Antibody substitutions against diadenosine hexaphosphate hydrolase

The surface covered by this antibody Fv ran across several strands, a helix and neighbouring loops of diadenosine hexaphosphate hydrolase from Thermus thermophilus. It mixed aromatic and charged side chains with exposed backbone. All structures and outcomes here were computed predictions, which real binding may not follow.

Target sequence: MELGAGGVVFNAKREVLLLRDRMGFWVFPKGHPEPGESLEEAAVREVWEETGVRAEVLLPLYPTRYVNPKGVEREVHWFLMRGEGAPRLEEGMTGAGWFSPEEARALLAFPEDLGLLEVALERLPL

Starting binder: VH: QVQLQQSGPRLVRPSQTLSLTCAISGDSITNRLYAWSWIRQSPSRGLEWLGRTFYVSEWLNDYAVSVKSRITVNPDTSRNQFTLQLNSVTPEDTALYYCARGGLGRPLGPNTFDYWGQGTLVTVSS VL: QSALTQPASVSGSPGQSITISCTGTSSVVEFLDLLSWYQQHPDKAPKVLLYEVSKRPSGVSSRFSGSKSGNTASLTISGLQAEDQADYHCSSLAEDEPVVFGGGTKLTVL

This is the structural model for those sequences.
């Protein structure tokens, strides 16, 4: 079991931040926590490192679980966040952008991310 | 509905640049759910995907490893078309060239091409 | 070396069912859930028949069905008809390539 932390980040237009990985799959930004780092701190840092977006955590979401291609179980803790600005690509990523919920539903590659998006939208302040 | 119309020279000399254009009607080249690809076909290698361009928050490209050093796919939003440029061609680049619309996400997968141009046979010869 | 391997040809008689295989190397196997199938008649562009192994686009006959097992995807054409005579291609993602195609299979209807 490996732990991860990530962000479901919205801007003022209620668009969500997505990354395109090296295989072309659209996903939310996430990464591994560092020693001594809370999961919330890790999520904010990973969003910044991967996209250049400085984000503020609004509230925690629920963890998702999956088995990666190497057969390792992963548990990712997600945080609803607010951020602004044009994202930039980190080395190894093939795309990034802000997407409307309709666009995000059409692009997100994994069912667990689709569920996470819907819960995040329900909890996002008006 | 969606139609792709190809144009460009059918004979190119070795070492020169092969250039083709694909004009799009019935959809916009900036449709954020689709990518715009070039695919070629020859008796010796069958179908080969060459590359694509797509717009999300900026224009992005993916290229096949075999041609990555020689290929450029450029959009032209004002004319709703995109071009293939393949530099330093050899007789092995002789093929039937197609443009095609492909998916980026959920209505169509990333290797699913639902609309194709009519094809352009390009011969590379002295 | 092709990352996707198809038989060069298959044949069948009208009314029969036939199956065309597409076998992936290790570089493709983890992406086989994204495999698509194309039909190509002579002098025509390919036309997508199936995507994500078994999903049919609107307008494609239910006589075309798809499945996978292990590292092999299969296209099955039931109730074979003369107009099914064509080339058939599979396509998927690979570790190092966003899009790969199999070598193609010529289907002859006898």
């Amino acid at each position: 079991m490996e732990l991860g932390a990530g962000g479901v980040v919205f801007n003022a237009k209620r668009e969500v931040l997505l990354l395109r990985d090296r295989m072309g799959f659209w996903v939310f930004p996430k990464g591994h926590p560092e020693p001594g780092e809370s999961l919330e701190e890790a999520a904010v840092r990973e969003v910044w490192e991967e996209t250049g977006v400085r984000a503020e955590v609004l509230l925690p979401l629920y963890p998702t679980r999956y088995v990666n291609p190497k057969g390792v179980e992963r548990e990712v803790h997600w945080f609803l966040m607010r951020g602004e600005g044009a994202p930039r690509l980190e080395e190894g990523m093939t795309g990034a952008g802000w997407f409307s919920p309709e666009e995000a539903r059409a692009l997100l590659a994994f069912p667990e991310d689709l569920g996470l998006l819907e819960v995040a939208l329900e909890r996002l302040p008006l | 509905q969606v139609q792709l119309q190809q144009s460009g020279p059918r004979l190119v000399r070795p070492s020169q640049t092969l250039s083709l254009t694909c004009a799009i009607s019935g959809d916009s080249i900036t449709n954020r759910l689709y990518a715009w690809s070039w695919i070629r076909q020859s008796p010796s290698r069958g179908l080969e995907w060459l590359g694509r361009t797509f717009y999300v928050s900026e224009w992005l490209n993916d290229y096949a490893v075999s041609v990555k050093s020689r290929i450029t796919v450029n959009p032209d939003t004002s004319r709703n078309q995109f071009t293939l440029q393949l530099n330093s061609v050899t007789p092995e680049d002789t093929a039937l060239y197609y443009c095609a619309r492909g998916g980026l996400g959920r209505p169509l997968g990333p290797n699913t091409f639902d609309y194709w141009g009519q094809g352009t046979l390009v011969t590379v010869s002295s | 070396q092709s990352a996707l391997t198809q038989p060069a040809s298959v044949s069948g008689s009208p009314g029969q069912s036939i199956t065309i295989s597409c076998t992936g190397t290790s570089s493709v196997v983890e992406f086989l859930d994204l495999l698509s199938w194309y039909q190509q008649h002579p002098d025509k562009a390919p036309k997508v028949l199936l995507y994500e192994v078994s999903k049919r686009p609107s307008g494609v006959s239910s006589r075309f069905s798809g499945s996978k097992s292990g590292n092999t995807a299969s296209l099955t054409i039931s109730g074979l008809q003369a107009e099914d005579q064509a080339d058939y291609h599979c396509s998927s993602l690979a570790e190092d390539e966003p899009v790969v195609f199999g070598g193609g299979t010529k289907l002859t209807v006898l």

Binder residues are marked HC (heavy chain) or LC (light chain), and unmarked residues are the target's. Numbering runs sequentially along each chain, without an antibody scheme. Each step modified the template, meaning the best design so far.

1. HC R32->Y and HC F54->E came together. HC R32, in CDR-H1, had hydrogen-bonded to the W98 backbone, rested on F99 and formed a salt bridge with E103; HC F54, in CDR-H2, had leaned on R20. Once both were introduced, the predicted interaction weakened, and they were dropped. The tyrosine met E103, A106 and L107, and the glutamate paired with R20, but the binder shifted and lost hydrogen bonds to W98, A96 and A106. The new salt bridge apparently could not offset the losses.

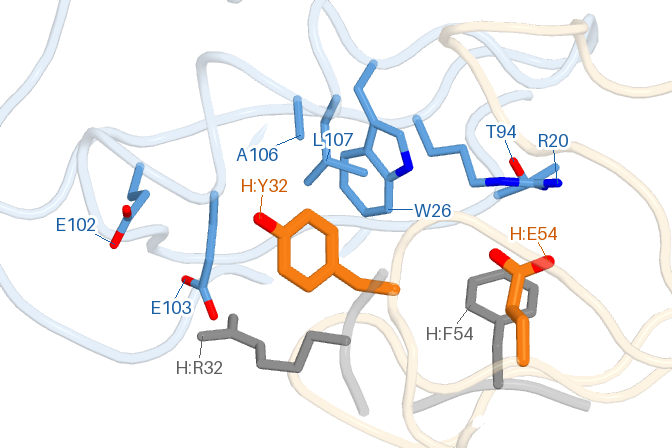
HC R32->Y and HC F54->E near target R20, E103, A106 and L107, with old side chains gray, new ones orange and target residues blue. Throughout, dashed lines are the polar contacts of just the one model drawn; only those that persist from model to model count as bonds in the text.

2. HC P110->F replaced a CDR-H3 proline that had no steady target contact. Essentially no effect on affinity was expected, and the template stood. The ring settled against G24 and F25, though that added contact brought no evident advantage here.

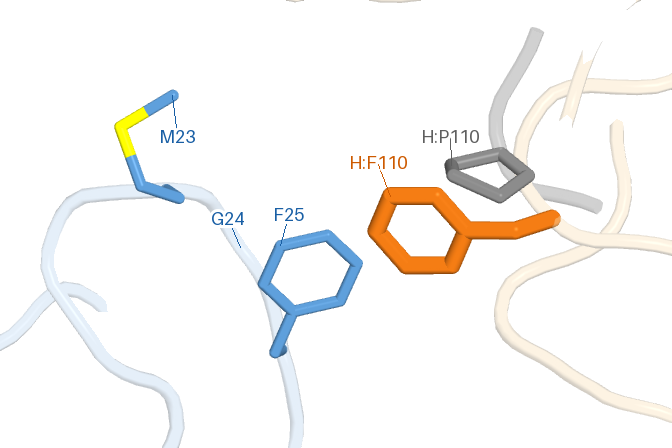
HC P110->F beside target M23, G24 and F25.

3. HC P107->K changed a CDR-H3 proline that only grazed A106. This was a predicted improvement on the template and was kept. The lysine lay against A106 and made a backbone-to-backbone hydrogen bond with it, while HC R106 reached A109. Proline lacks an amide hydrogen and restricts the chain, so the benefit may have owed more to the backbone than to charge.

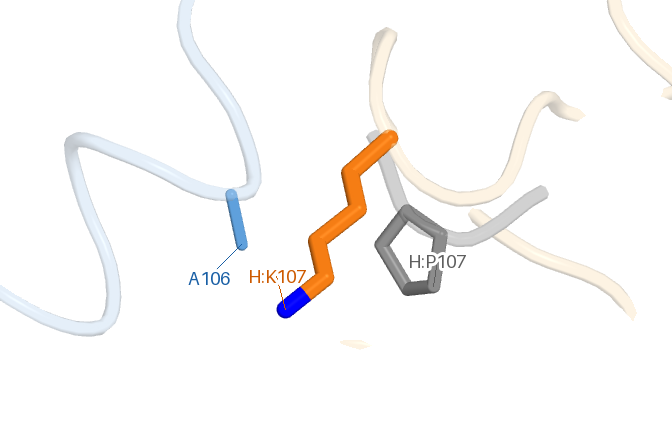
HC P107->K beside target A106.

4. HC R32->I replaced the arginine engaging W98, F99 and E103, while HC L104->Q altered a CDR-H3 residue whose backbone hydrogen-bonded to W26. Relative to the template, the pair made the modelled interaction weaker and was discarded. Isoleucine touched F99, E103 and L107 without arginine's polar bonds, and glutamine merely brushed R20, W26 and L107. Lost polar anchoring at either position could have been responsible.

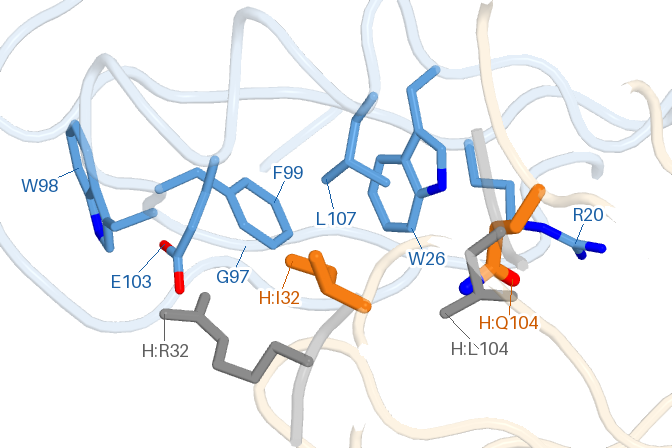
HC R32->I and HC L104->Q among target R20, W26, W98, F99, E103 and L107.

5. HC P110->F returned, now with LC L35->V in CDR-L1; neither old residue had steady target contact. With both in place, the binder was predicted to bind better and became the template. The phenylalanine covered G24 and F25, the valine made no lasting contact, and LC L93 gained M23. Valine may have adjusted the light-chain loops, but the template had also acquired HC K107 since step 2, so the credit could not be assigned.

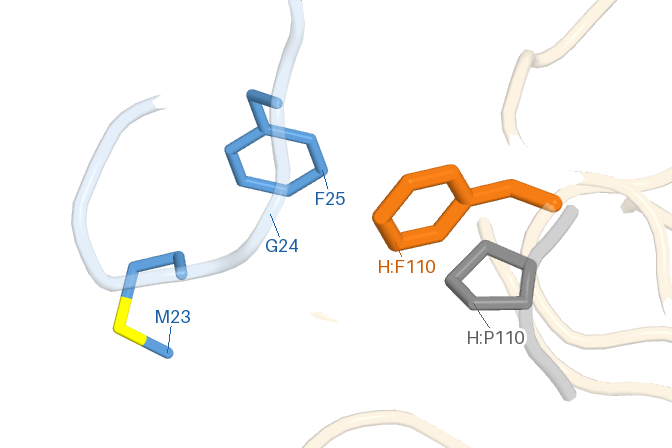
HC P110->F near target M23, G24 and F25, with the old binder laid onto the new pose.

6. HC T112->V in CDR-H3 and LC P57->A in CDR-L2 changed residues lacking consistent target contact. Once they were introduced, the computed interaction strengthened, and both were carried forward. Neither new residue engaged the target, but HC R106 regained a backbone hydrogen bond with A106. An indirect effect on loop shape was plausible, from either substitution or both.

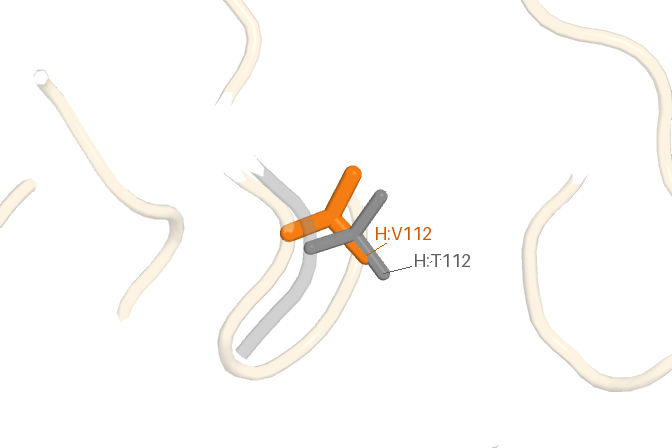
HC T112->V, with no target residue close enough to draw.

7. HC K107->W and HC F110->S replaced the lysine bonded to A106 and the ring on G24 and F25. The expected effect on affinity was severely detrimental, and the template stayed. The binder could not be placed reliably, so no contacts were available to explain the result or separate the substitutions.

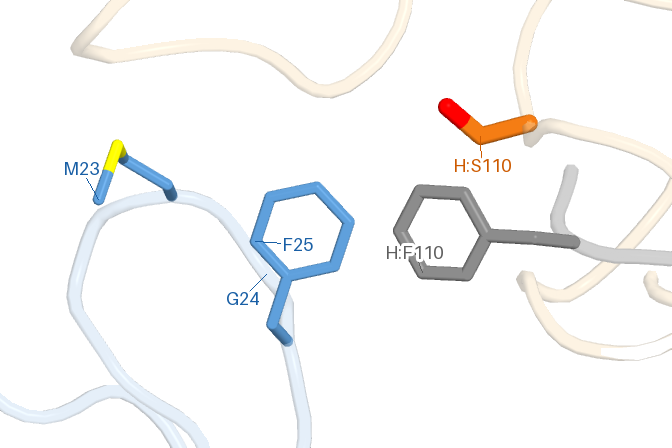
HC F110->S near target M23, G24 and F25.

8. HC F110->L exchanged the ring on G24 and F25, while LC D33->N altered a CDR-L1 residue without steady contact. The pair was a predicted regression from the template and was set aside. Leucine touched only F25, asparagine found no partner, and HC R106 lost its backbone bond to A106. Reduced coverage by leucine was a possible cause, though this step did not isolate it.

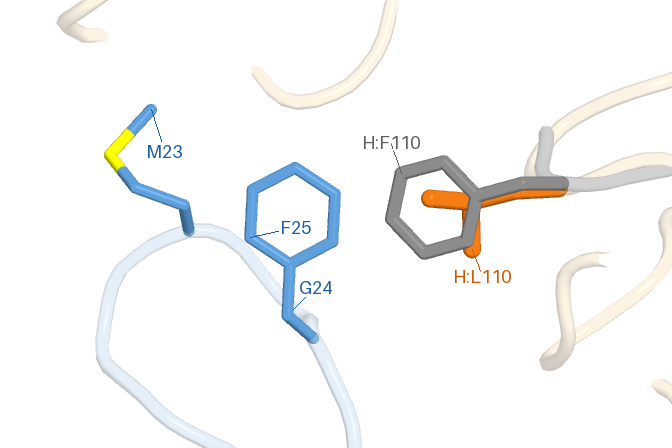
HC F110->L beside target M23, G24 and F25.

9. HC F110->W alone enlarged the ring lying on G24 and F25. Relative to the template, it made the predicted interaction far weaker and was rejected. Tryptophan retained both contacts, but LC L93, in CDR-L3, lost M23 and F25. The extra bulk probably disturbed the light chain's fit on this shared patch.

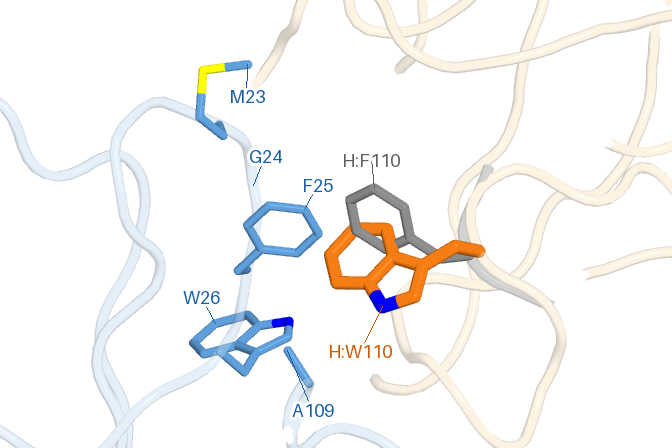
HC F110->W among target M23, G24, F25, W26 and A109.

10. HC F110->L next replaced that same ring by itself. With leucine in place, the binder was expected to bind worse, so phenylalanine remained. Leucine reached only G24, LC L93 lost M23, and HC R106 traded its packing against A109 for contacts with L107 and L114. As in step 8, leucine seemed unable to span both G24 and F25 as a flat ring could.

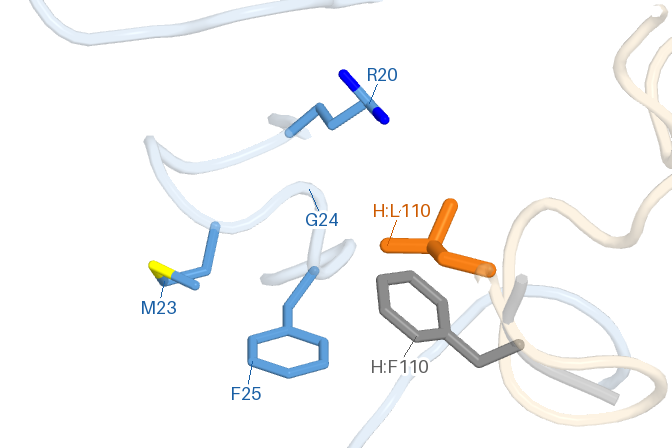
HC F110->L near target R20, M23, G24 and F25.

11. HC L33->I changed a CDR-H1 residue touching E103, A106 and L107. Alongside it, HC R106->K replaced the CDR-H3 arginine that bonded to the backbones of A106 and A109 and rested on A109. Once both were introduced, the modelled interaction weakened, and neither was kept. Isoleucine preserved its neighbours, but lysine lost the A109 hydrogen bond, and HC F110 exchanged G24 for A109. Lysine's shorter reach may have mattered, although isoleucine's branching could also have contributed.

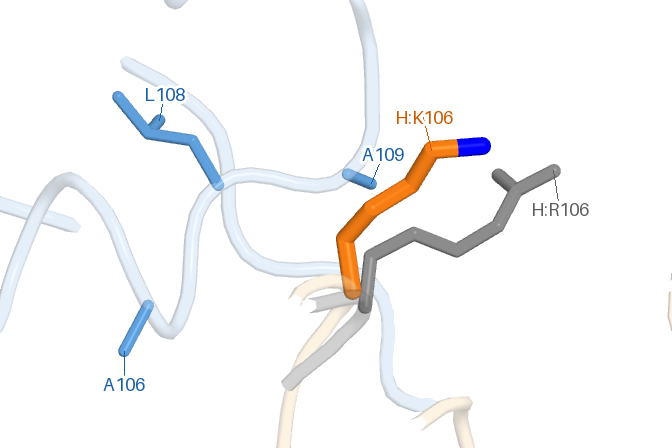
HC R106->K beside target A106, L108 and A109.

12. HC E58->F in CDR-H2 and HC G105->V in CDR-H3 altered residues with only glancing contacts, the former with L89 and the latter with A106 and L107. The computed effect on affinity was strongly detrimental, and both were dropped. No dependable bound arrangement emerged. Glycine may have allowed a tight fit or turn that valine could not, but this remained conjecture.

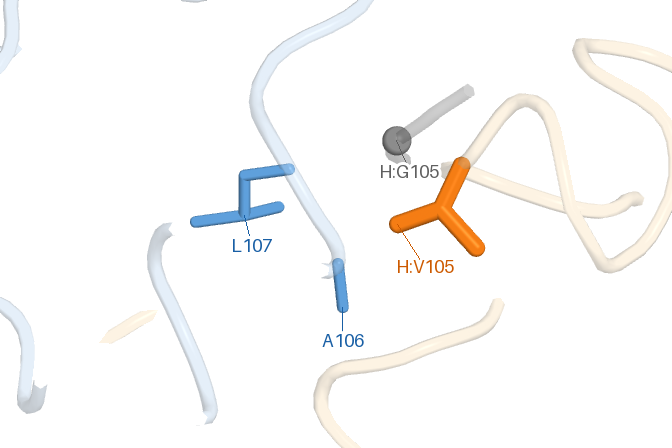
HC G105->V beside target A106 and L107.

13. HC R106->A trimmed the arginine engaging A106 and A109. The prediction fell below the template, which was retained. Alanine kept the backbone bond to target A106 but lost both the hydrogen bond and the packing at A109. Together with step 11, this suggested that arginine's long, hydrogen-donating side chain was useful there.

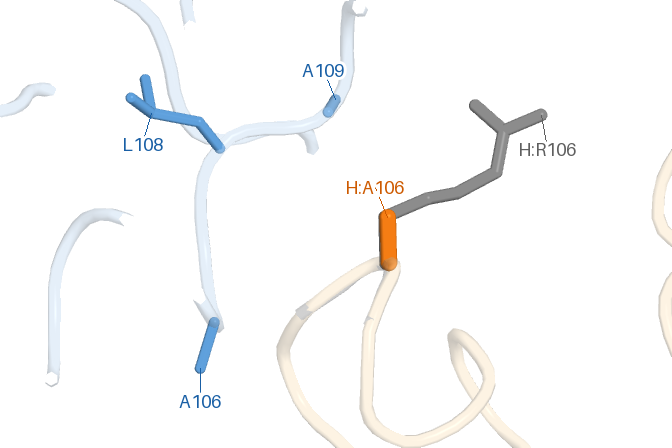
HC R106->A near target A106, L108 and A109.

14. HC E58->W and LC E95->Y, the latter in CDR-L3, replaced glutamates that skimmed L89 and the R22–M23 loop, respectively. With both in place, the binder was predicted to bind about the same, and neither was adopted. Tryptophan lay against P87, R88 and L89, while tyrosine touched and hydrogen-bonded to R22. HC R106 lost its packing on A109, perhaps offsetting those gains.

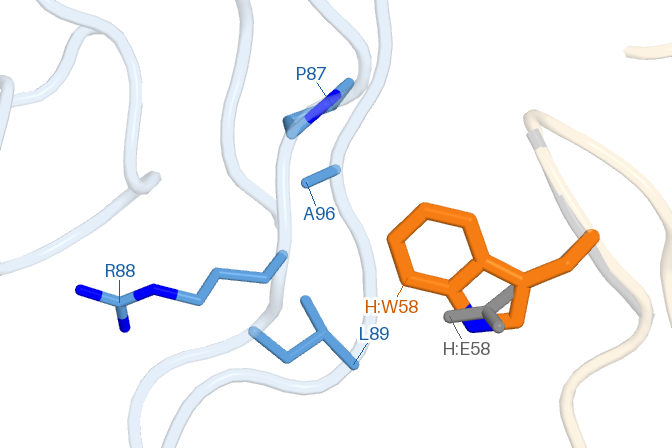
HC E58->W beside target P87, R88, L89 and A96.

15. HC R32->K conserved the charge of the residue engaging W98, F99 and E103. Relative to the template, it made the predicted interaction weaker and was discarded. Lysine held W98 and F99 but lost the E103 salt bridge; HC R106 also lost its A106 bond, and LC L93 lost F25. Arginine's broad guanidinium group probably bridged partners that lysine could not reach together.

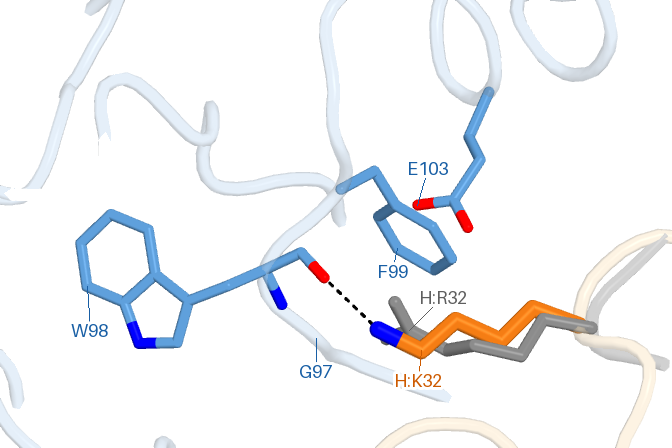
HC R32->K near target G97, W98, F99 and E103.

The best design was the template from step 6, predicted to bind far better than the start. It carried HC P107->K, HC P110->F, HC T112->V, LC L35->V and LC P57->A.

Final binder: VH: QVQLQQSGPRLVRPSQTLSLTCAISGDSITNRLYAWSWIRQSPSRGLEWLGRTFYVSEWLNDYAVSVKSRITVNPDTSRNQFTLQLNSVTPEDTALYYCARGGLGRKLGFNVFDYWGQGTLVTVSS VL: QSALTQPASVSGSPGQSITISCTGTSSVVEFLDLVSWYQQHPDKAPKVLLYEVSKRASGVSSRFSGSKSGNTASLTISGLQAEDQADYHCSSLAEDEPVVFGGGTKLTVL

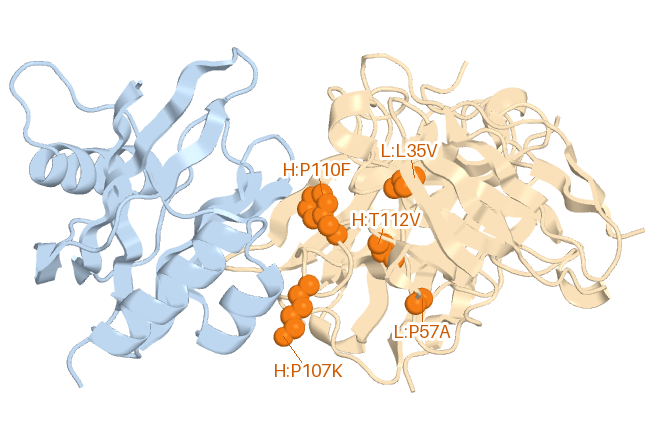
The final complex, with the target pale blue, the binder pale orange and side chains differing from the start as orange spheres.

The predictions favored arginine at HC 32 to join W98, F99 and E103, and at HC 106 to reach the A109 backbone. At HC 107 they preferred lysine to proline, probably for its backbone bond to A106. The M23–F25 patch suited a medium-sized aromatic ring, HC F110, beside the nonpolar LC F31, LC L34 and LC L93. Further support came from HC L33 on the helix, HC V56 on W26 and F99, and HC F54 and HC D62 at R20, although none was varied alone. The small nonpolar HC V112, LC V35 and LC A57 were favored only within pairs, without steady target contact. The predictions argued against shortening either arginine, against leucine or tryptophan at HC 110, and, less certainly because the substitutions were paired, against valine at HC 105 or tryptophan at HC 107.